# A nanobody against a helical face of a DUF3791 protein

The surface covered by this nanobody is mostly helical. Exposed tyrosines lie among acidic side chains, next to a nonpolar patch that runs into a short loop. It belongs to a DUF3791 domain-containing protein from Bacteroidales. All structures and binding effects described here are computed, not measured.

Target sequence: MNFEQLCFTTFCVGSLADALKMSAGKVYGMLRSSGILTEYLLPGYEVLHTFSKEYIVDDLISYMKEKGVLE

Starting nanobody: QVQLQESGGGLVQPGGSLRLSCAASGFTISDHSMSWVRQAPGEGREWVSTIRGSGGTIYYADSVKGRFTIARDNVKNTLYLLMDSLKSDDTAVYYCARFPRSPAALLYWGQGTQVTVSS

Numbering is sequential along each chain and follows no antibody scheme. Each variant is built on the running best and compared with it, and its swaps are kept only if it takes the lead.

## CDR2 and CDR3 along the acidic helix

T50R/Y59F in the binder is predicted to weaken binding. In the starting CDR2, Thr50 rests against target Tyr55, while Tyr59 lies on target Glu54 and Tyr55 and hydrogen-bonds to Asp58. Phenylalanine lacks the hydroxyl for that bond, and arginine may crowd the threonine's site, but the variant yields no reliable pose to support either idea.

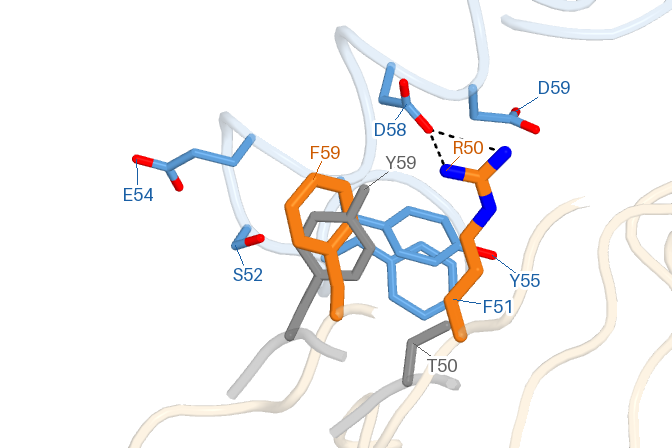
T50R/Y59F near target Glu54, Tyr55 and Asp58, with old side chains gray, new ones orange and target residues blue. Dashes in these pictures mark polar contacts in a single prediction; the description keeps to bonds found in a majority of the models.

R101K/L107E amounts to a predicted loss for binding. In CDR3, Arg101 forms salt bridges with target Asp59 and Glu66, and Leu107 covers target Val47. The variant cannot be placed with confidence. Plausibly, lysine misses arginine's spread of hydrogen-bond donors, or glutamate is ill suited to a nonpolar neighbor.

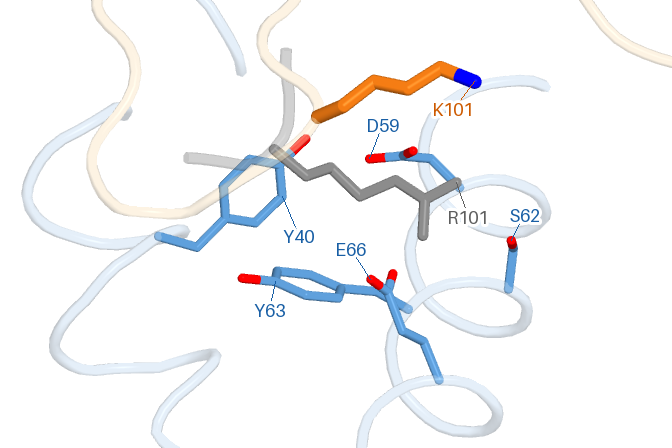
R101K laid onto the earlier pose, near target Asp59, Ser62 and Glu66.

Computed binding by the S33D/R101H variant far surpasses that of the running best, which it replaces. In CDR1, Ser33 only grazes target Tyr55, whereas Asp33 hydrogen-bonds to it, despite the like charge of target Asp59 nearby. His101 keeps arginine's packing against target Tyr40 and Tyr63, trades the salt bridges for hydrogen bonds to Asp59 and Glu66, loses the bond to Ser62 and adds a backbone bond to Tyr63.

Elsewhere, binder Trp47 and Arg52 settle against target Tyr55, and Arg52 gains a salt bridge to target Asp58. The whole interface seems better seated, though neither swap can be credited alone.

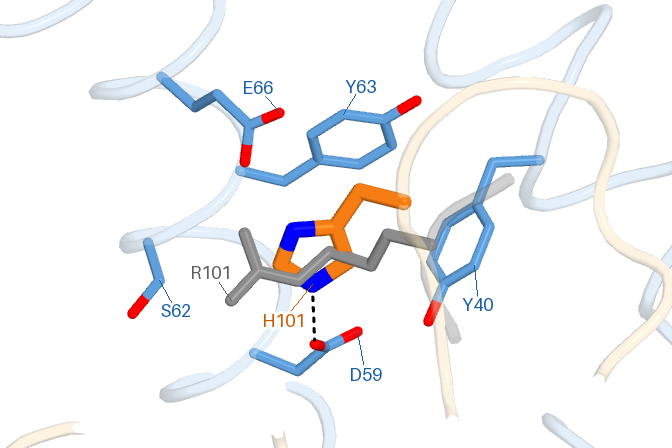
R101H among target Tyr40, Asp59, Tyr63 and Glu66.

## Around target Tyr55, Asp58 and Phe51

In this binder, D33M/R52Y sharply reduces predicted binding. Methionine cannot reproduce the bond from Asp33 to target Tyr55, and tyrosine lacks the charge that pairs Arg52 with target Asp58. These are likely costs, although no dependable pose emerges.

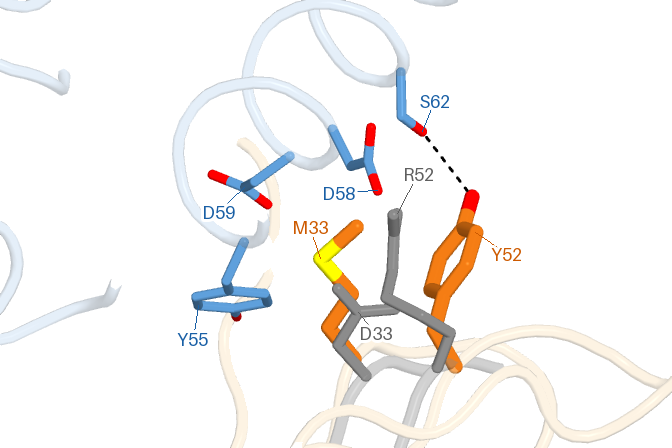
D33M/R52Y beside target Tyr55, Asp58, Asp59 and Ser62.

Y59S/L107N is expected to weaken binding greatly. Serine is probably too short to replace Tyr59 across target Glu54, Tyr55 and Asp58, while asparagine puts a polar group where Leu107 brushes target Val47. The new contacts are again uncertain.

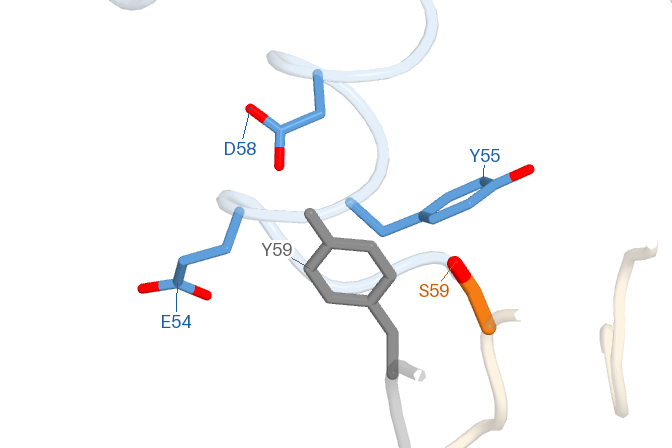
Y59S beside target Glu54, Tyr55 and Asp58.

R52T/F99M comes out as a loss for modelled binding. In CDR3, Met99 preserves phenylalanine's contact with target Phe51. Thr52, however, hardly reaches target Tyr55 and gives up the salt bridge to Asp58 and the hydrogen bond to Ser62. Binder Trp47, Tyr59 and His101 also shed some packing, which suggests a wider loosening.

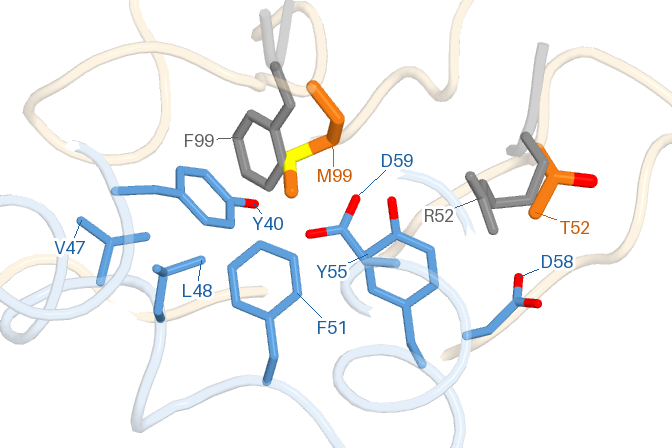
R52T/F99M near target Phe51, Tyr55 and Asp58.

## CDR3 and CDR1 among the target's tyrosines

Predicted binding by the F99I/H101R variant trails that of the running best. Ile99 keeps target Phe51 and adds Tyr40. Arg101 regains salt bridges to target Asp59 and Glu66 but leaves Tyr40, and binder Trp47 parts from target Tyr55. Charge pairing apparently does not make up for the altered fit.

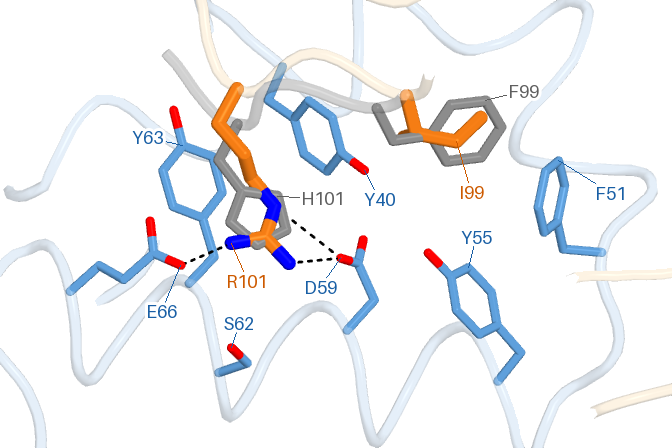
F99I/H101R among target Tyr40, Phe51, Asp59 and Glu66.

Here, F99L/A105G greatly reduces computed binding. Leu99 retains target Phe51 and reaches Tyr55, which binder Trp47 releases. Gly105 loses alanine's faint touch on target Pro43. Such modest changes explain little of the loss, though glycine may make CDR3 harder to hold in shape.

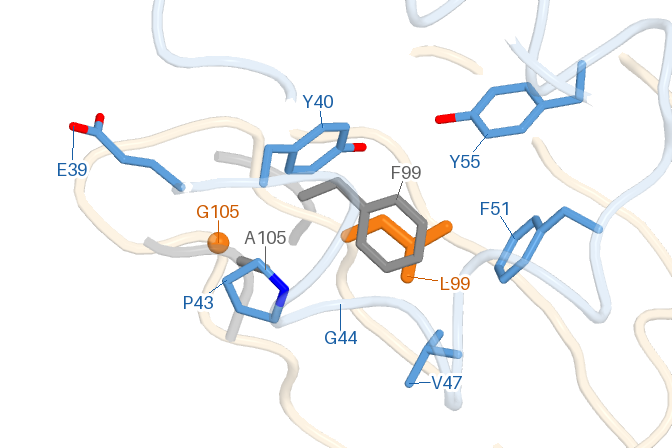
F99L/A105G near target Pro43, Phe51 and Tyr55.

H101V/S102Q in the binder weakens predicted binding. Valine makes no lasting contact, forfeiting histidine's packing on target Tyr40 and Tyr63 and its bonds to Asp59 and Glu66. Gln102 grazes target Tyr63 where serine had no stable partner, and binder Pro100 meets target Tyr40, but this seems too little to compensate.

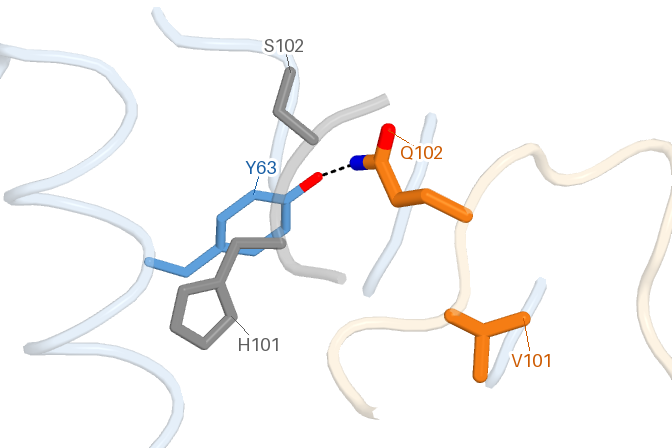
H101V/S102Q near target Tyr63, with the old binder laid onto the new pose.

D33V/A105I is a large predicted loss for binding. Val33 merely brushes target Tyr55, with no hydrogen bond, and Ile105 loses the light contact with target Pro43 despite its size. Binder Arg52 leaves target Tyr55 and Asp58 to pair with Asp59, suggesting that Asp33 helps position the arginine.

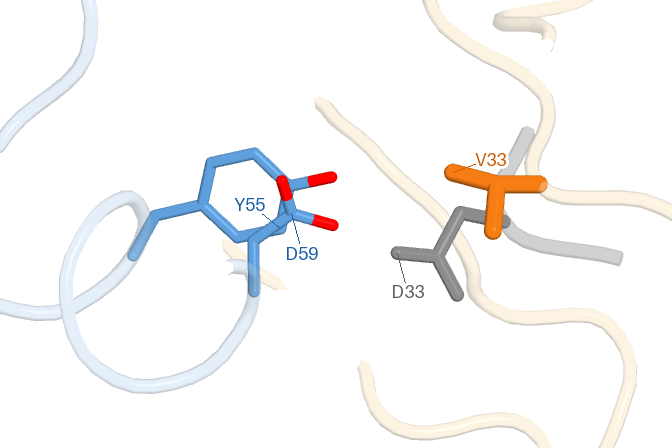
D33V beside target Tyr55 and Asp59.

Modelled binding by the H101R/A105G variant falls far behind that of the running best. Arg101 again pairs with target Asp59 and Glu66 while losing Tyr40, and Gly105 lets go of target Pro43. Both variants containing Gly105 fare very badly, consistent with a cost of loop flexibility, but neither isolates that swap.

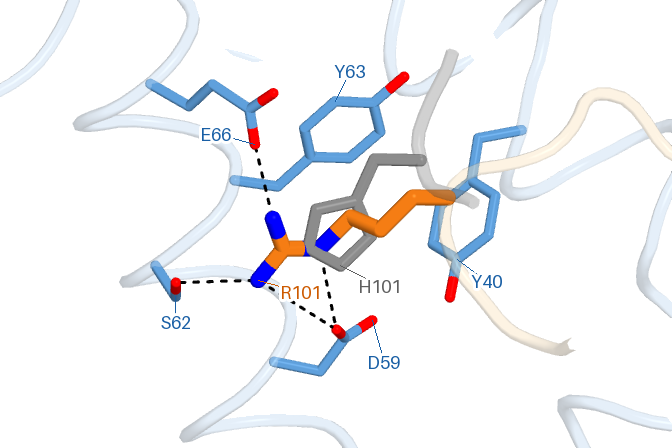
H101R among target Tyr40, Asp59, Ser62, Tyr63 and Glu66.

## Target Asp58 and the nonpolar patch

In this binder, R52H/S102G lowers expected binding. His52 offers target Asp58 a hydrogen bond in place of a salt bridge and loses Tyr55 and Ser62. Gly102 takes over the backbone bond to target Tyr63 from binder His101, which also slips off target Tyr40. A shorter, mostly neutral side chain may serve position 52 poorly.

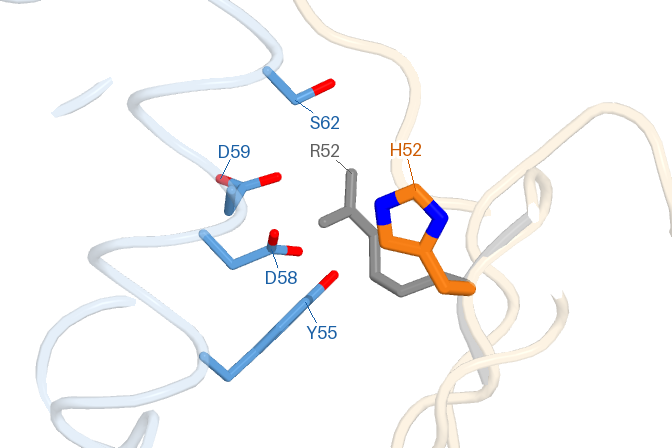
R52H beside target Tyr55, Asp58 and Ser62.

P100S/L107F is predicted to strengthen binding, and both CDR3 swaps are carried forward. Ser100, like proline, only skims target Tyr40. Phe107 lies against target Val47 and Leu48, where leucine scarcely reached Val47. Fuller burial of this nonpolar patch is the likelier explanation, though serine could also affect the loop's shape.

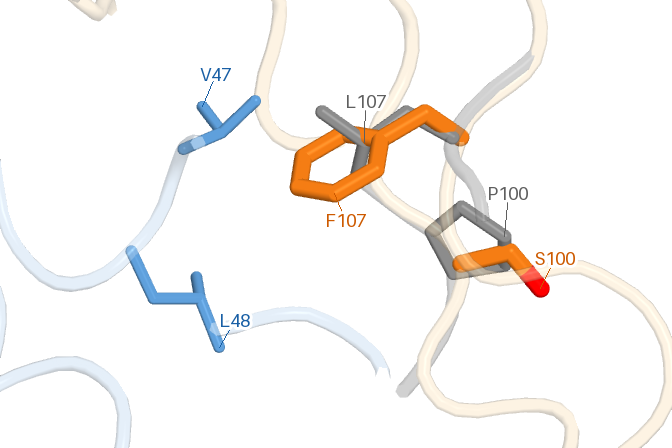
P100S/L107F with target Val47 and Leu48.

Y59H/L106R is essentially a non-event for predicted binding. His59 keeps tyrosine's packing on target Glu54 and Tyr55 and its hydrogen bond to Asp58, so another polar ring appears adequate. In CDR3, Arg106 abandons leucine's contacts with target Tyr40 and Pro43. This may be offset as binder Arg52 bonds to the backbone of target Asp58 and binder His101 packs against target Glu66.

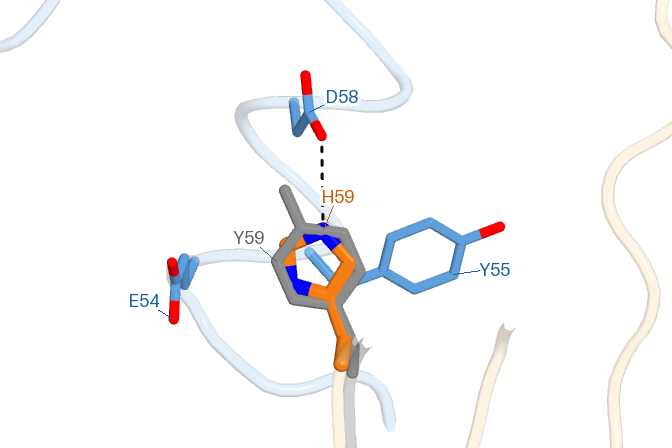
Y59H beside target Glu54, Tyr55 and Asp58.

## The center and the rim near target Glu39

Computed binding by the R52K/P103A variant resembles that of the running best, which stays in place. Lys52 loses target Tyr55 and Ser62 but keeps the salt bridge to Asp58, and Ala103 gives up only a glancing contact with target Glu39. Set beside the tyrosine, threonine and histidine variants, this points to the value of positive charge at position 52.

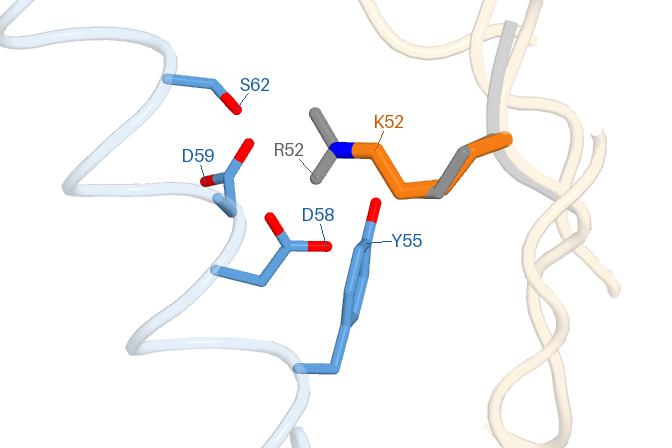
R52K beside target Tyr55, Asp58 and Ser62.

In this binder, D33L/P103Y cuts predicted binding steeply. Leu33 grazes target Tyr55 and Asp59 without aspartate's hydrogen bond, and Tyr103 finds no steady partner. As in the Val33 variant, binder Arg52 loses its packing on target Tyr55 and its salt bridge to Asp58, reinforcing the inference that Asp33 organizes this region.

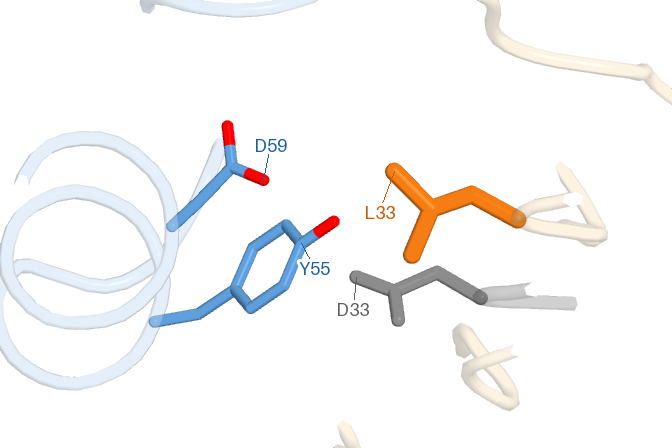
D33L beside target Tyr55 and Asp59.

F99L/L106I strengthens modelled binding and becomes the running best. Leu99 keeps target Tyr55 and exchanges Phe51 for Tyr40, while Ile106 holds target Tyr40 and Pro43 as leucine did. Binder Phe107 now covers target Phe51, and binder Asp33 packs against target Tyr55 as the binder's Trp47 withdraws. The nonpolar side chains seem to share the surface more effectively. Since F99L also appears in a large loss, with Gly105 and without Phe107, its value probably depends on its neighbors.

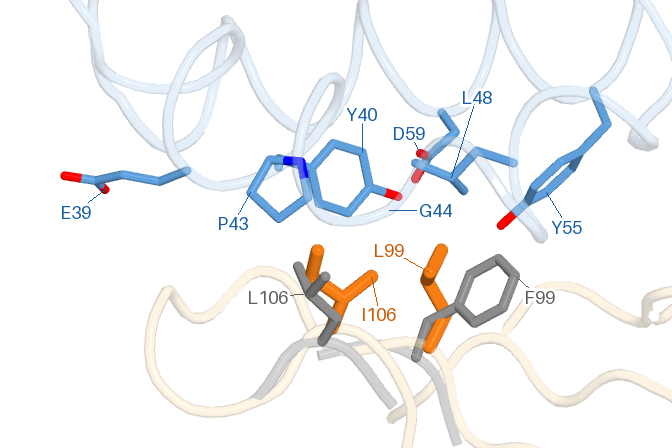
F99L/L106I near target Tyr40, Pro43, Leu48 and Tyr55.

## The interface as a whole

The best design overall carries S33D/F99L/P100S/R101H/L106I/L107F. It is predicted to bind far better than the starting nanobody, with a confidently modelled interface.

Final nanobody: QVQLQESGGGLVQPGGSLRLSCAASGFTISDHDMSWVRQAPGEGREWVSTIRGSGGTIYYADSVKGRFTIARDNVKNTLYLLMDSLKSDDTAVYYCARLSHSPAAIFYWGQGTQVTVSS

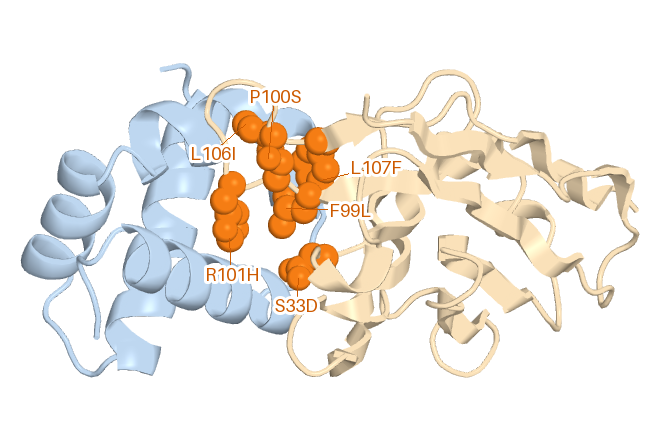
The final complex, with the target pale blue, the binder pale orange and side chains that differ from the start as orange spheres.

Along the target's acidic helix, the predictions favor well-placed polar groups. These are binder Asp33 bonded to target Tyr55, binder His101 against target Tyr40, Asp59, Tyr63 and Glu66, and a hydrogen-bonding ring, tyrosine or histidine, at binder position 59. Position 52 does best with arginine or lysine, although in the final model Arg52 meets target Asp58 through a backbone hydrogen bond instead of a salt bridge.

Over the nonpolar surface, they favor an aromatic ring at binder position 107, covering target Val47, Leu48 and Phe51, in combination with binder Leu99 and Ile106. The framework's Trp47 and Trp109, never varied, complete this side of the interface.

The predictions argue against nonpolar residues at binder position 33, uncharged ones at 52, loss of the polar ring at 59, replacement of His101, glycine at 105 and polar side chains at 107. Because every variant pairs its swaps, these preferences are inferences, firmest where different pairings agree.